A small hydrophobic patch bordered by carboxylates poses a double problem: a binder must cover the nonpolar surface closely while finding room for the charges around it. The site considered here, on a polyketide synthase from an unclassified Streptomyces, is of this kind. Structures and binding outcomes alike came from computation, and nothing was measured.

Target sequence: MSSNIHPHSQEGLEAWLAEQIATHVGVPSGQILPDVDFADHGLESVSAFVLCGDIETYLDLAIEPTAAWDHPTVRALAQYLRGQLDLRDGPELSGLGSAKDHGGAGS

Starting minibinder, 88 residues: SFEPRKAHYVQFMQDIYDEMKEIVEEHPDAEGLKEKLEELGKVIEEAKKAKSEEELEEIWQEFVRLARQFLAILAEVLEEEAKKGGNQ

Predicted complex (target, then binder):
Amino acid sequence: MSSNIHPHSQEGLEAWLAEQIATHVGVPSGQILPDVDFADHGLESVSAFVLCGDIETYLDLAIEPTAAWDHPTVRALAQYLRGQLDLRDGPELSGLGSAKDHGGAGS
Amino acid sequence: SFEPRKAHYVQFMQDIYDEMKEIVEEHPDAEGLKEKLEELGKVIEEAKKAKSEEELEEIWQEFVRLARQFLAILAEVLEEEAKKGGNQ
């Protein structure tokens, strides 16, 4: 496991997701390919539901509970999650054009 | 909005329920699996009645928790059946 990846960057989310999916399907995380559908990796629907719950806990972020079906690859789901993180804090701050983060940089 | 999203969510829960039901039918003596499936079915009925995104999200998280428990029970059932199959 590499610690050099920023945890909530696109790349960090892809790495974390690949680890979770690999655990569910019983393979090394390097075998989870970012553009292959979860079902083609053998991820069952029950495990995908559990994954969505784990994502909400990991990111402390309310997401659509169907996210893993709507975005059924590591890359697509990571892109969705990055976008949701931006909507939570980034788009509002960007839309205001002048707001400064008071408690943290990069939420 | 909310109502089309809820309908989509409920359909996904039903699809997963149907997959678990097939597993339960393969293990008819496993009372714990059947009981968990019944709990999951009740959660789907609650989801059909949800009136807000917050309520639907809480129900979805309950479904996820129960699904995790179903998987844990299934692992126990499969282990016990392997022991009894070797005994039979």

The target offered V46, F49, V50, P65 and W69 as nonpolar surface, S45 and T66 as hydroxyl groups, and E44, E56, E64 and D70 as acids. The binder faced them with helix 1 (including F12, I16 and E19) and helix 3 (including W60, V64 and R68). All mutations were in the binder, and each mutant was compared with the baseline, the best design up to that point.

The first mutant, Y9H, F12Y, E57P and A67F, had weaker predicted binding. Y9 had rested on target P65 and T66, and F12 on F49, T66 and W69, but the mutant could not be placed reliably. Proline within helix 3 or a large ring at position 67 may have been disruptive, although no mutation was isolated.

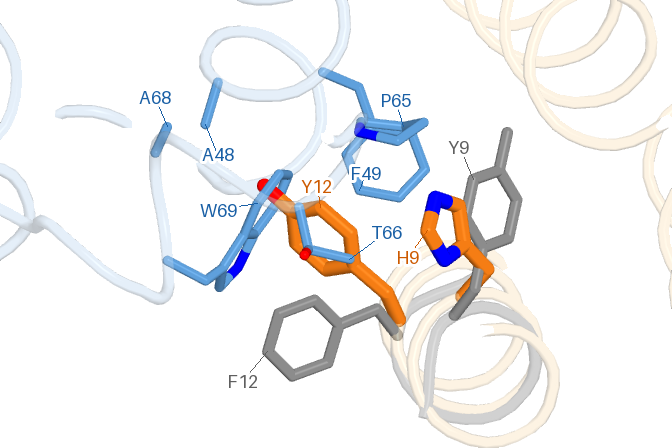
F12Y and Y9H overlaid on the baseline pose near target F49, P65, T66 and W69, with old side chains gray, new ones orange and target residues blue. These views use one predicted model apiece and draw its polar contacts as dashes; a bond that most other predictions lack is treated as absent in the text.

M13I, E57I and R68Y together were predicted to be harmless, leaving binding about the same. Position 57 no longer held an acid near target E56, while position 68 exchanged its contact with V50 and salt bridge to D54 for contact with G53. Relief of repulsion may have offset the lost ion pair. The starting design remained the baseline.

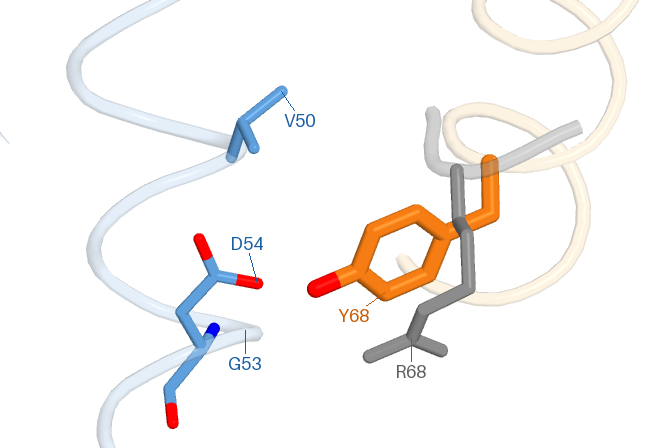
R68Y near target V50, G53 and D54, with the old binder overlaid on the new pose.

With F12W and I23M, predicted binding became much stronger, and this mutant became the baseline. The binder settled differently: W12 lay against target T66 and W69, though no longer F49, and M23 reached V46, which I23 had not consistently touched. E19 gained a hydrogen bond to the V46 backbone, while R5 lost its salt bridge to target E64. A broader ring and a longer aliphatic chain plausibly anchored helix 1 at both ends of the patch.

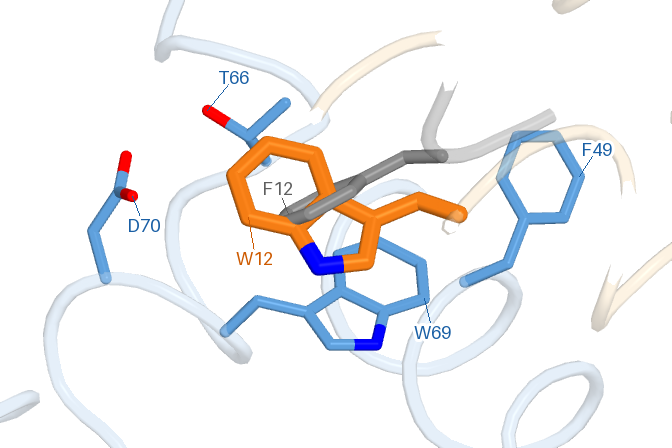
F12W beside target F49, T66, W69 and D70.

D15A with Q61A was predicted to be very harmful. The original residues had only grazed target S45 and P65, respectively, yet no dependable complex emerged without them. Such slight contacts did not explain the loss.

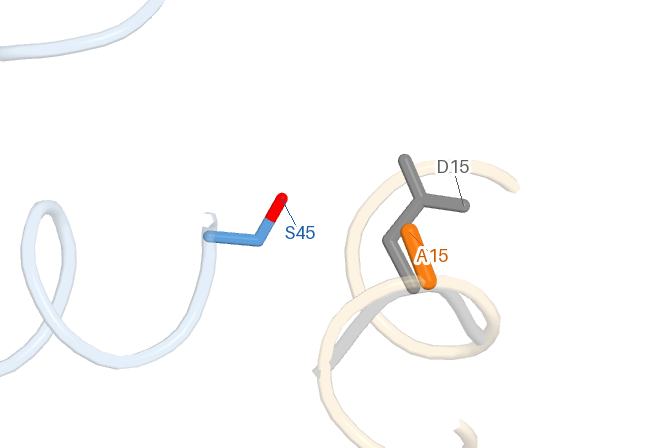
D15A overlaid on the baseline pose near target S45.

Y9L, E19K and W60M gave much stronger predicted binding and were carried forward. E19 had hydrogen bonded to the backbone of target S45 and V46 while sitting close to the like charge of E44. K19 gave up those bonds and formed a salt bridge with E44. The smaller L9 and M60 largely withdrew from T66, with M60 staying on P65, and W12 now also touched P65. Charge pairing and extra room for the tryptophan could both have contributed.

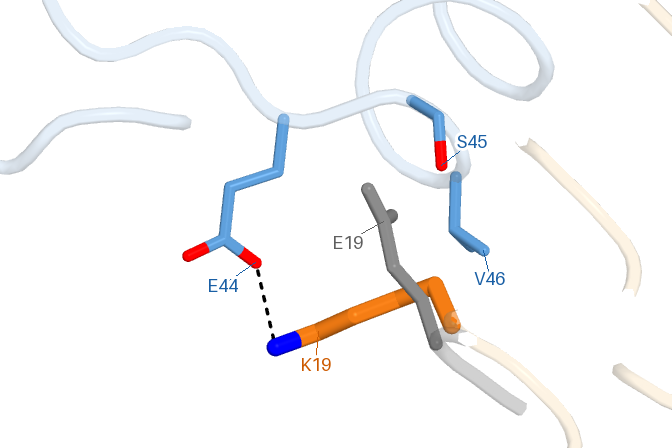
E19K beside target E44, S45 and V46.

Predicted binding was far weaker for D15H, I16V and L71F, which yielded no credible arrangement. In the baseline, I16 had fitted among target S45, F49 and W69, L71 had leaned on F49, and D15 had a backbone hydrogen bond with S45. Shrinking one neighbor of F49 while enlarging another may have spoiled the fit.

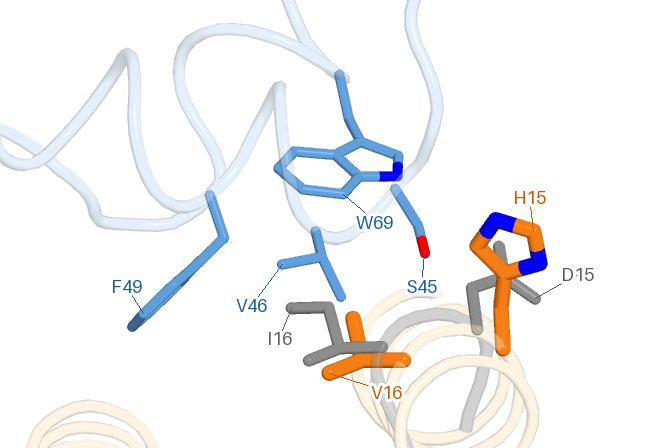
I16V and D15H overlaid on the baseline pose near target S45, V46, F49 and W69.

The combination L9R, D15M, K19R and R68A was also predicted to be very harmful, and its binding mode was unresolved. Arginine preserved the positive charge at position 19, but alanine could replace neither R68's contact with target F49 nor its salt bridge, by then made with E56. That loss was one possible cause among several.

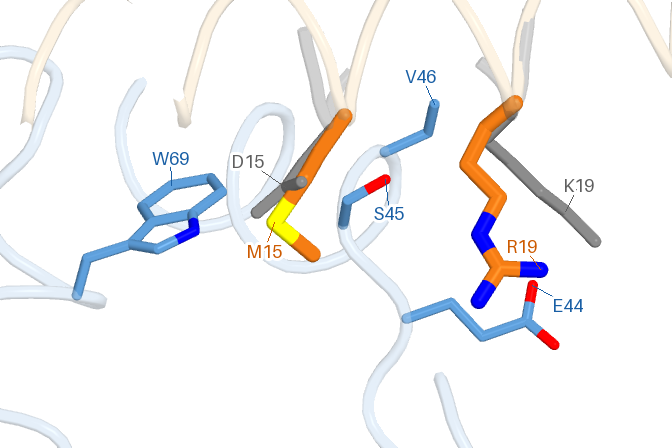
K19R and D15M overlaid on the baseline pose near target E44, S45, V46 and W69.

W12F, D15Y, M20L and L71I left predicted binding much weaker. W12 had spanned target F49, P65, T66 and W69, while M20 covered V46 and L71 met F49. The new contacts could not be established, but the result suggested that keeping these three positions hydrophobic was not sufficient.

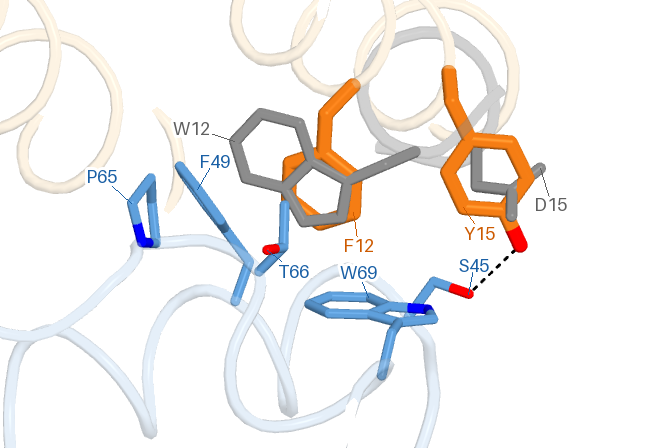
W12F and D15Y near target S45, F49, P65, T66 and W69.

Three enlargements in helix 3, V64F, A67Y and L71W, were predicted to do great harm. All three original side chains had touched target F49, and V64 also touched P65. No well-defined complex formed in the model, perhaps because three aromatic rings crowded the space that received F49.

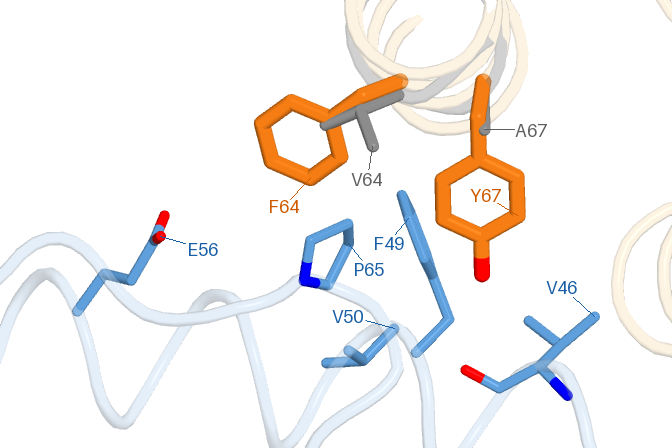
V64F and A67Y overlaid on the baseline pose near target V46, F49, V50 and P65.

For H8M, W12F, D18E and A75K, predicted binding fell steeply. M8 lost the hydrogen bond that H8 had made to target D70, and F12 kept F49, T66 and W69 but not P65. The binder moved, regaining R5's salt bridge to target E64 while V64 left P65 and K19 left V46. Positions 18 and 75 made no lasting contact before or after, so the helix 1 mutations at 8 and 12 were the likelier causes.

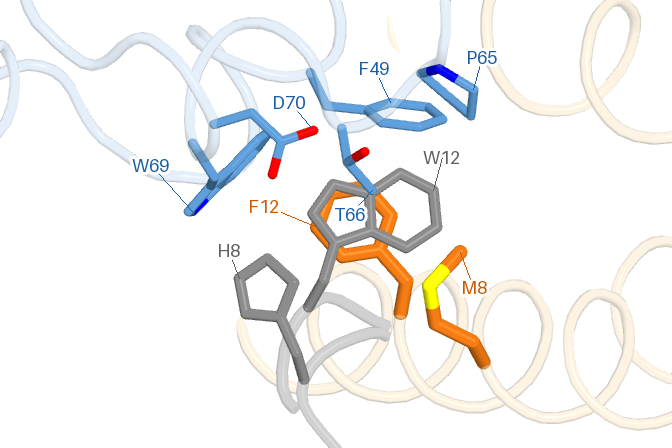
W12F and H8M near target F49, P65, T66, W69 and D70.

W12F paired with V64W was likewise predicted to be very harmful, with no trustworthy placement. Both original residues had touched target F49 and P65. Moving the indole from helix 1 to helix 3 apparently could not reproduce that shared surface.

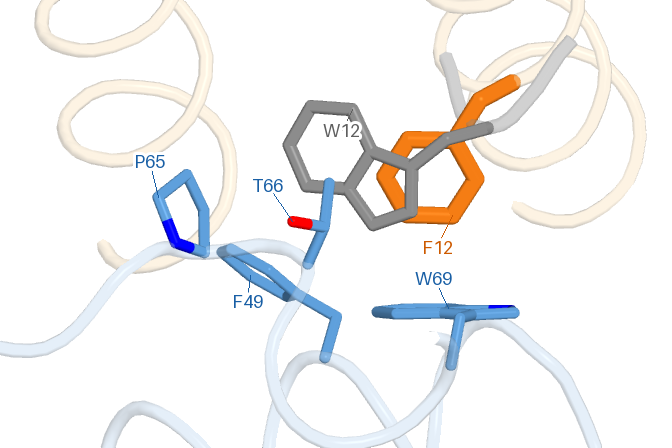
W12F beside target F49, P65, T66 and W69.

M60I and R68H made predicted binding far weaker. I60 still touched target P65, but H68 only brushed G53, whereas R68 had lain along F49 and paired with E56. Histidine is shorter and mostly neutral, which could account for both lost contacts, although the branched isoleucine may have carried its own cost.

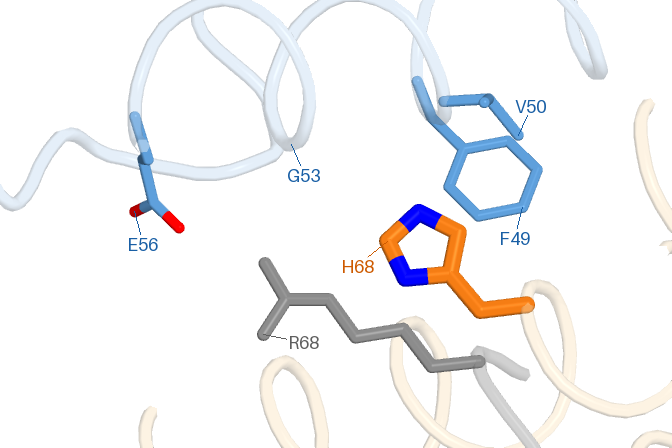
R68H near target F49, V50, G53 and E56.

D15A, K19E, M20F and N87L were predicted to be helpful, and the mutant replaced the baseline. A15 exchanged the backbone hydrogen bond with target S45 for contact with W69, which I16 relinquished. F20 took over the contact with V46, and L87, in a loop, stayed clear of the target.

The restored E19 gave up the salt bridge and again lay near target E44, but it hydrogen bonded to S45 and to the backbone of S45 and V46. Backbone amides at the start of a helix suit a carboxylate, which may have compensated for the repulsion. D15A had earlier appeared in a mutant with much weaker predicted binding, so its effect seemed to depend on the accompanying residues.

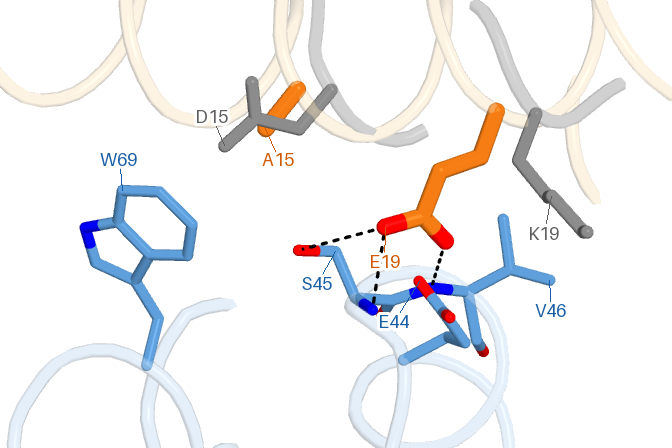
K19E and D15A near target E44, S45, V46 and W69.

Much weaker predicted binding followed L9F, E19L, F20V and R68G, and the mutant's position was left uncertain. Leucine could not make E19's hydrogen bonds, valine offered target V46 less surface, and glycine removed the side chain serving F49 and E56. Any of these might have mattered.

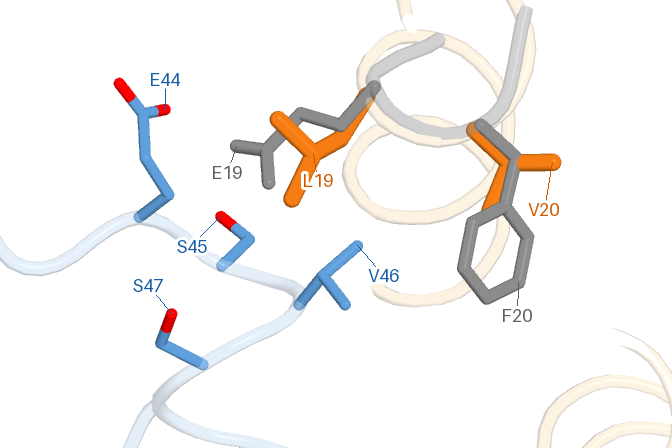
E19L and F20V overlaid on the baseline pose near target E44, S45, V46 and S47.

E19D, M60F and V64A were predicted to be strongly harmful. D19 kept the backbone hydrogen bonds but lost the additional bond to target S45 and the close fit against E44 and S45, while remaining near the charge of E44. A64 no longer reached F49. New contacts from F60 to T66 and from L71 to V50 evidently did not compensate.

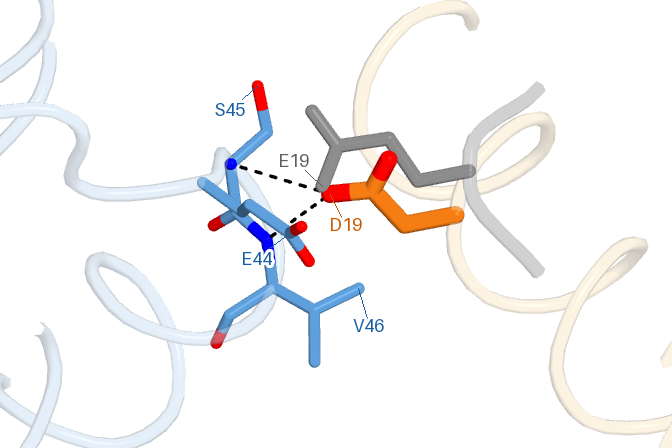
E19D beside target E44, S45 and V46.

With E19L, R68Q and L71G, predicted binding was again far weaker. L19 merely skimmed target S45, and G71 lost F49. Q68 still touched F49 and hydrogen bonded to its backbone, but could not form the salt bridge to E56. The binder slid, separating H8 from target D70 and A15 from W69, which suggested that local losses had spread across the interface.

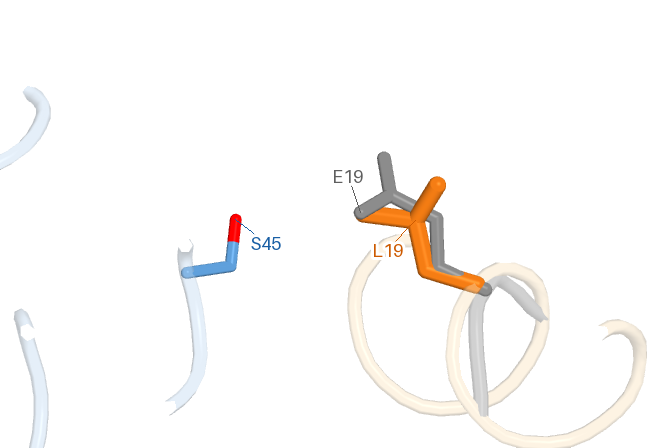
E19L near target S45, with the old binder overlaid on the new pose.

W12Y, A15I and E19L were predicted to be very harmful and gave no convincing complex. They altered both W12 and A15 where these met target W69, and removed the hydrogen bonding of E19. Removing the like charge beside E44 had once more failed to offset the other changes.

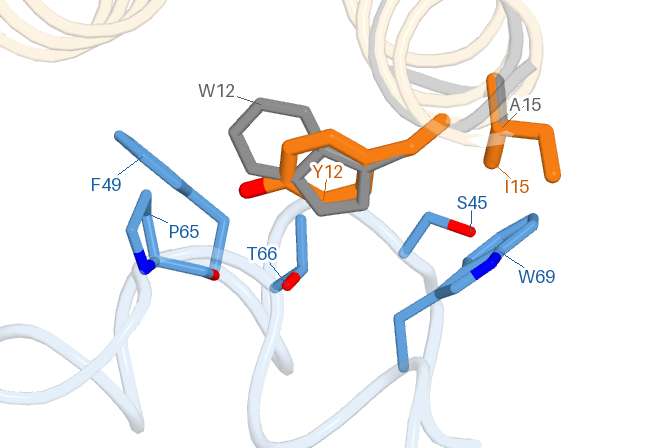
W12Y and A15I overlaid on the baseline pose near target S45, F49, P65, T66 and W69.

Predicted binding dropped sharply with W12I, M60V and V64I. All three original residues had touched target P65, and W12 also covered F49, T66 and W69. The mutant had no reliable orientation, possibly because compact, branched side chains could not match the reach of indole and methionine.

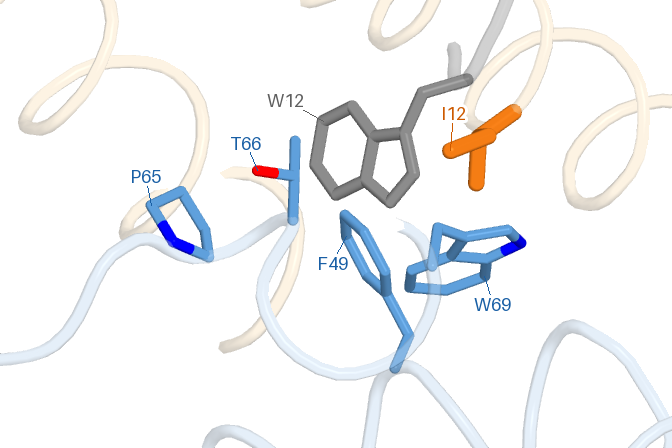
W12I near target F49, P65, T66 and W69.

The best design overall was therefore the mutant that introduced D15A, K19E, M20F and N87L. Relative to the start it carried Y9L, F12W, D15A, M20F, I23M, W60M and N87L, with position 19 back at glutamate. Its interface was modelled with confidence, and its predicted binding was far stronger than that of the starting design.

Final sequence: SFEPRKAHLVQWMQAIYDEFKEMVEEHPDAEGLKEKLEELGKVIEEAKKAKSEEELEEIMQEFVRLARQFLAILAEVLEEEAKKGGLQ

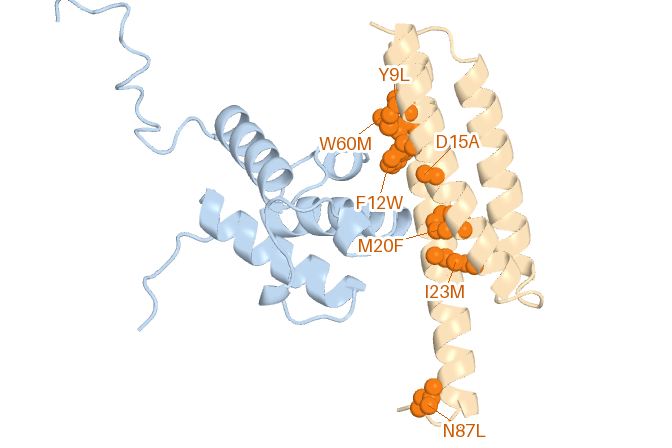
The final complex, with the target pale blue, the binder pale orange and side chains that differ from the start shown as orange spheres.

For this target, the predictions favored tryptophan at binder position 12, spanning target F49, P65, T66 and W69, with alanine at 15 beside W69 and long hydrophobic side chains at 20 and 23 over V46. They favored modest aliphatic residues at 16, 64, 67 and 71 around F49, and methionine at 60 on P65. At the rim, the preferred design used H8 against target D70, R5 against E64, and R68 against both F49 and E56. Position 19 could use either lysine paired with E44 or glutamate hydrogen bonded to S45 and V46.

The predictions argued against a smaller residue at 12, aromatic crowding of F49 from helix 3, leucine at 19, and a short or absent side chain at 68. Because every mutant combined several mutations, these preferences describe patterns across designs and not the separate effects of single residues.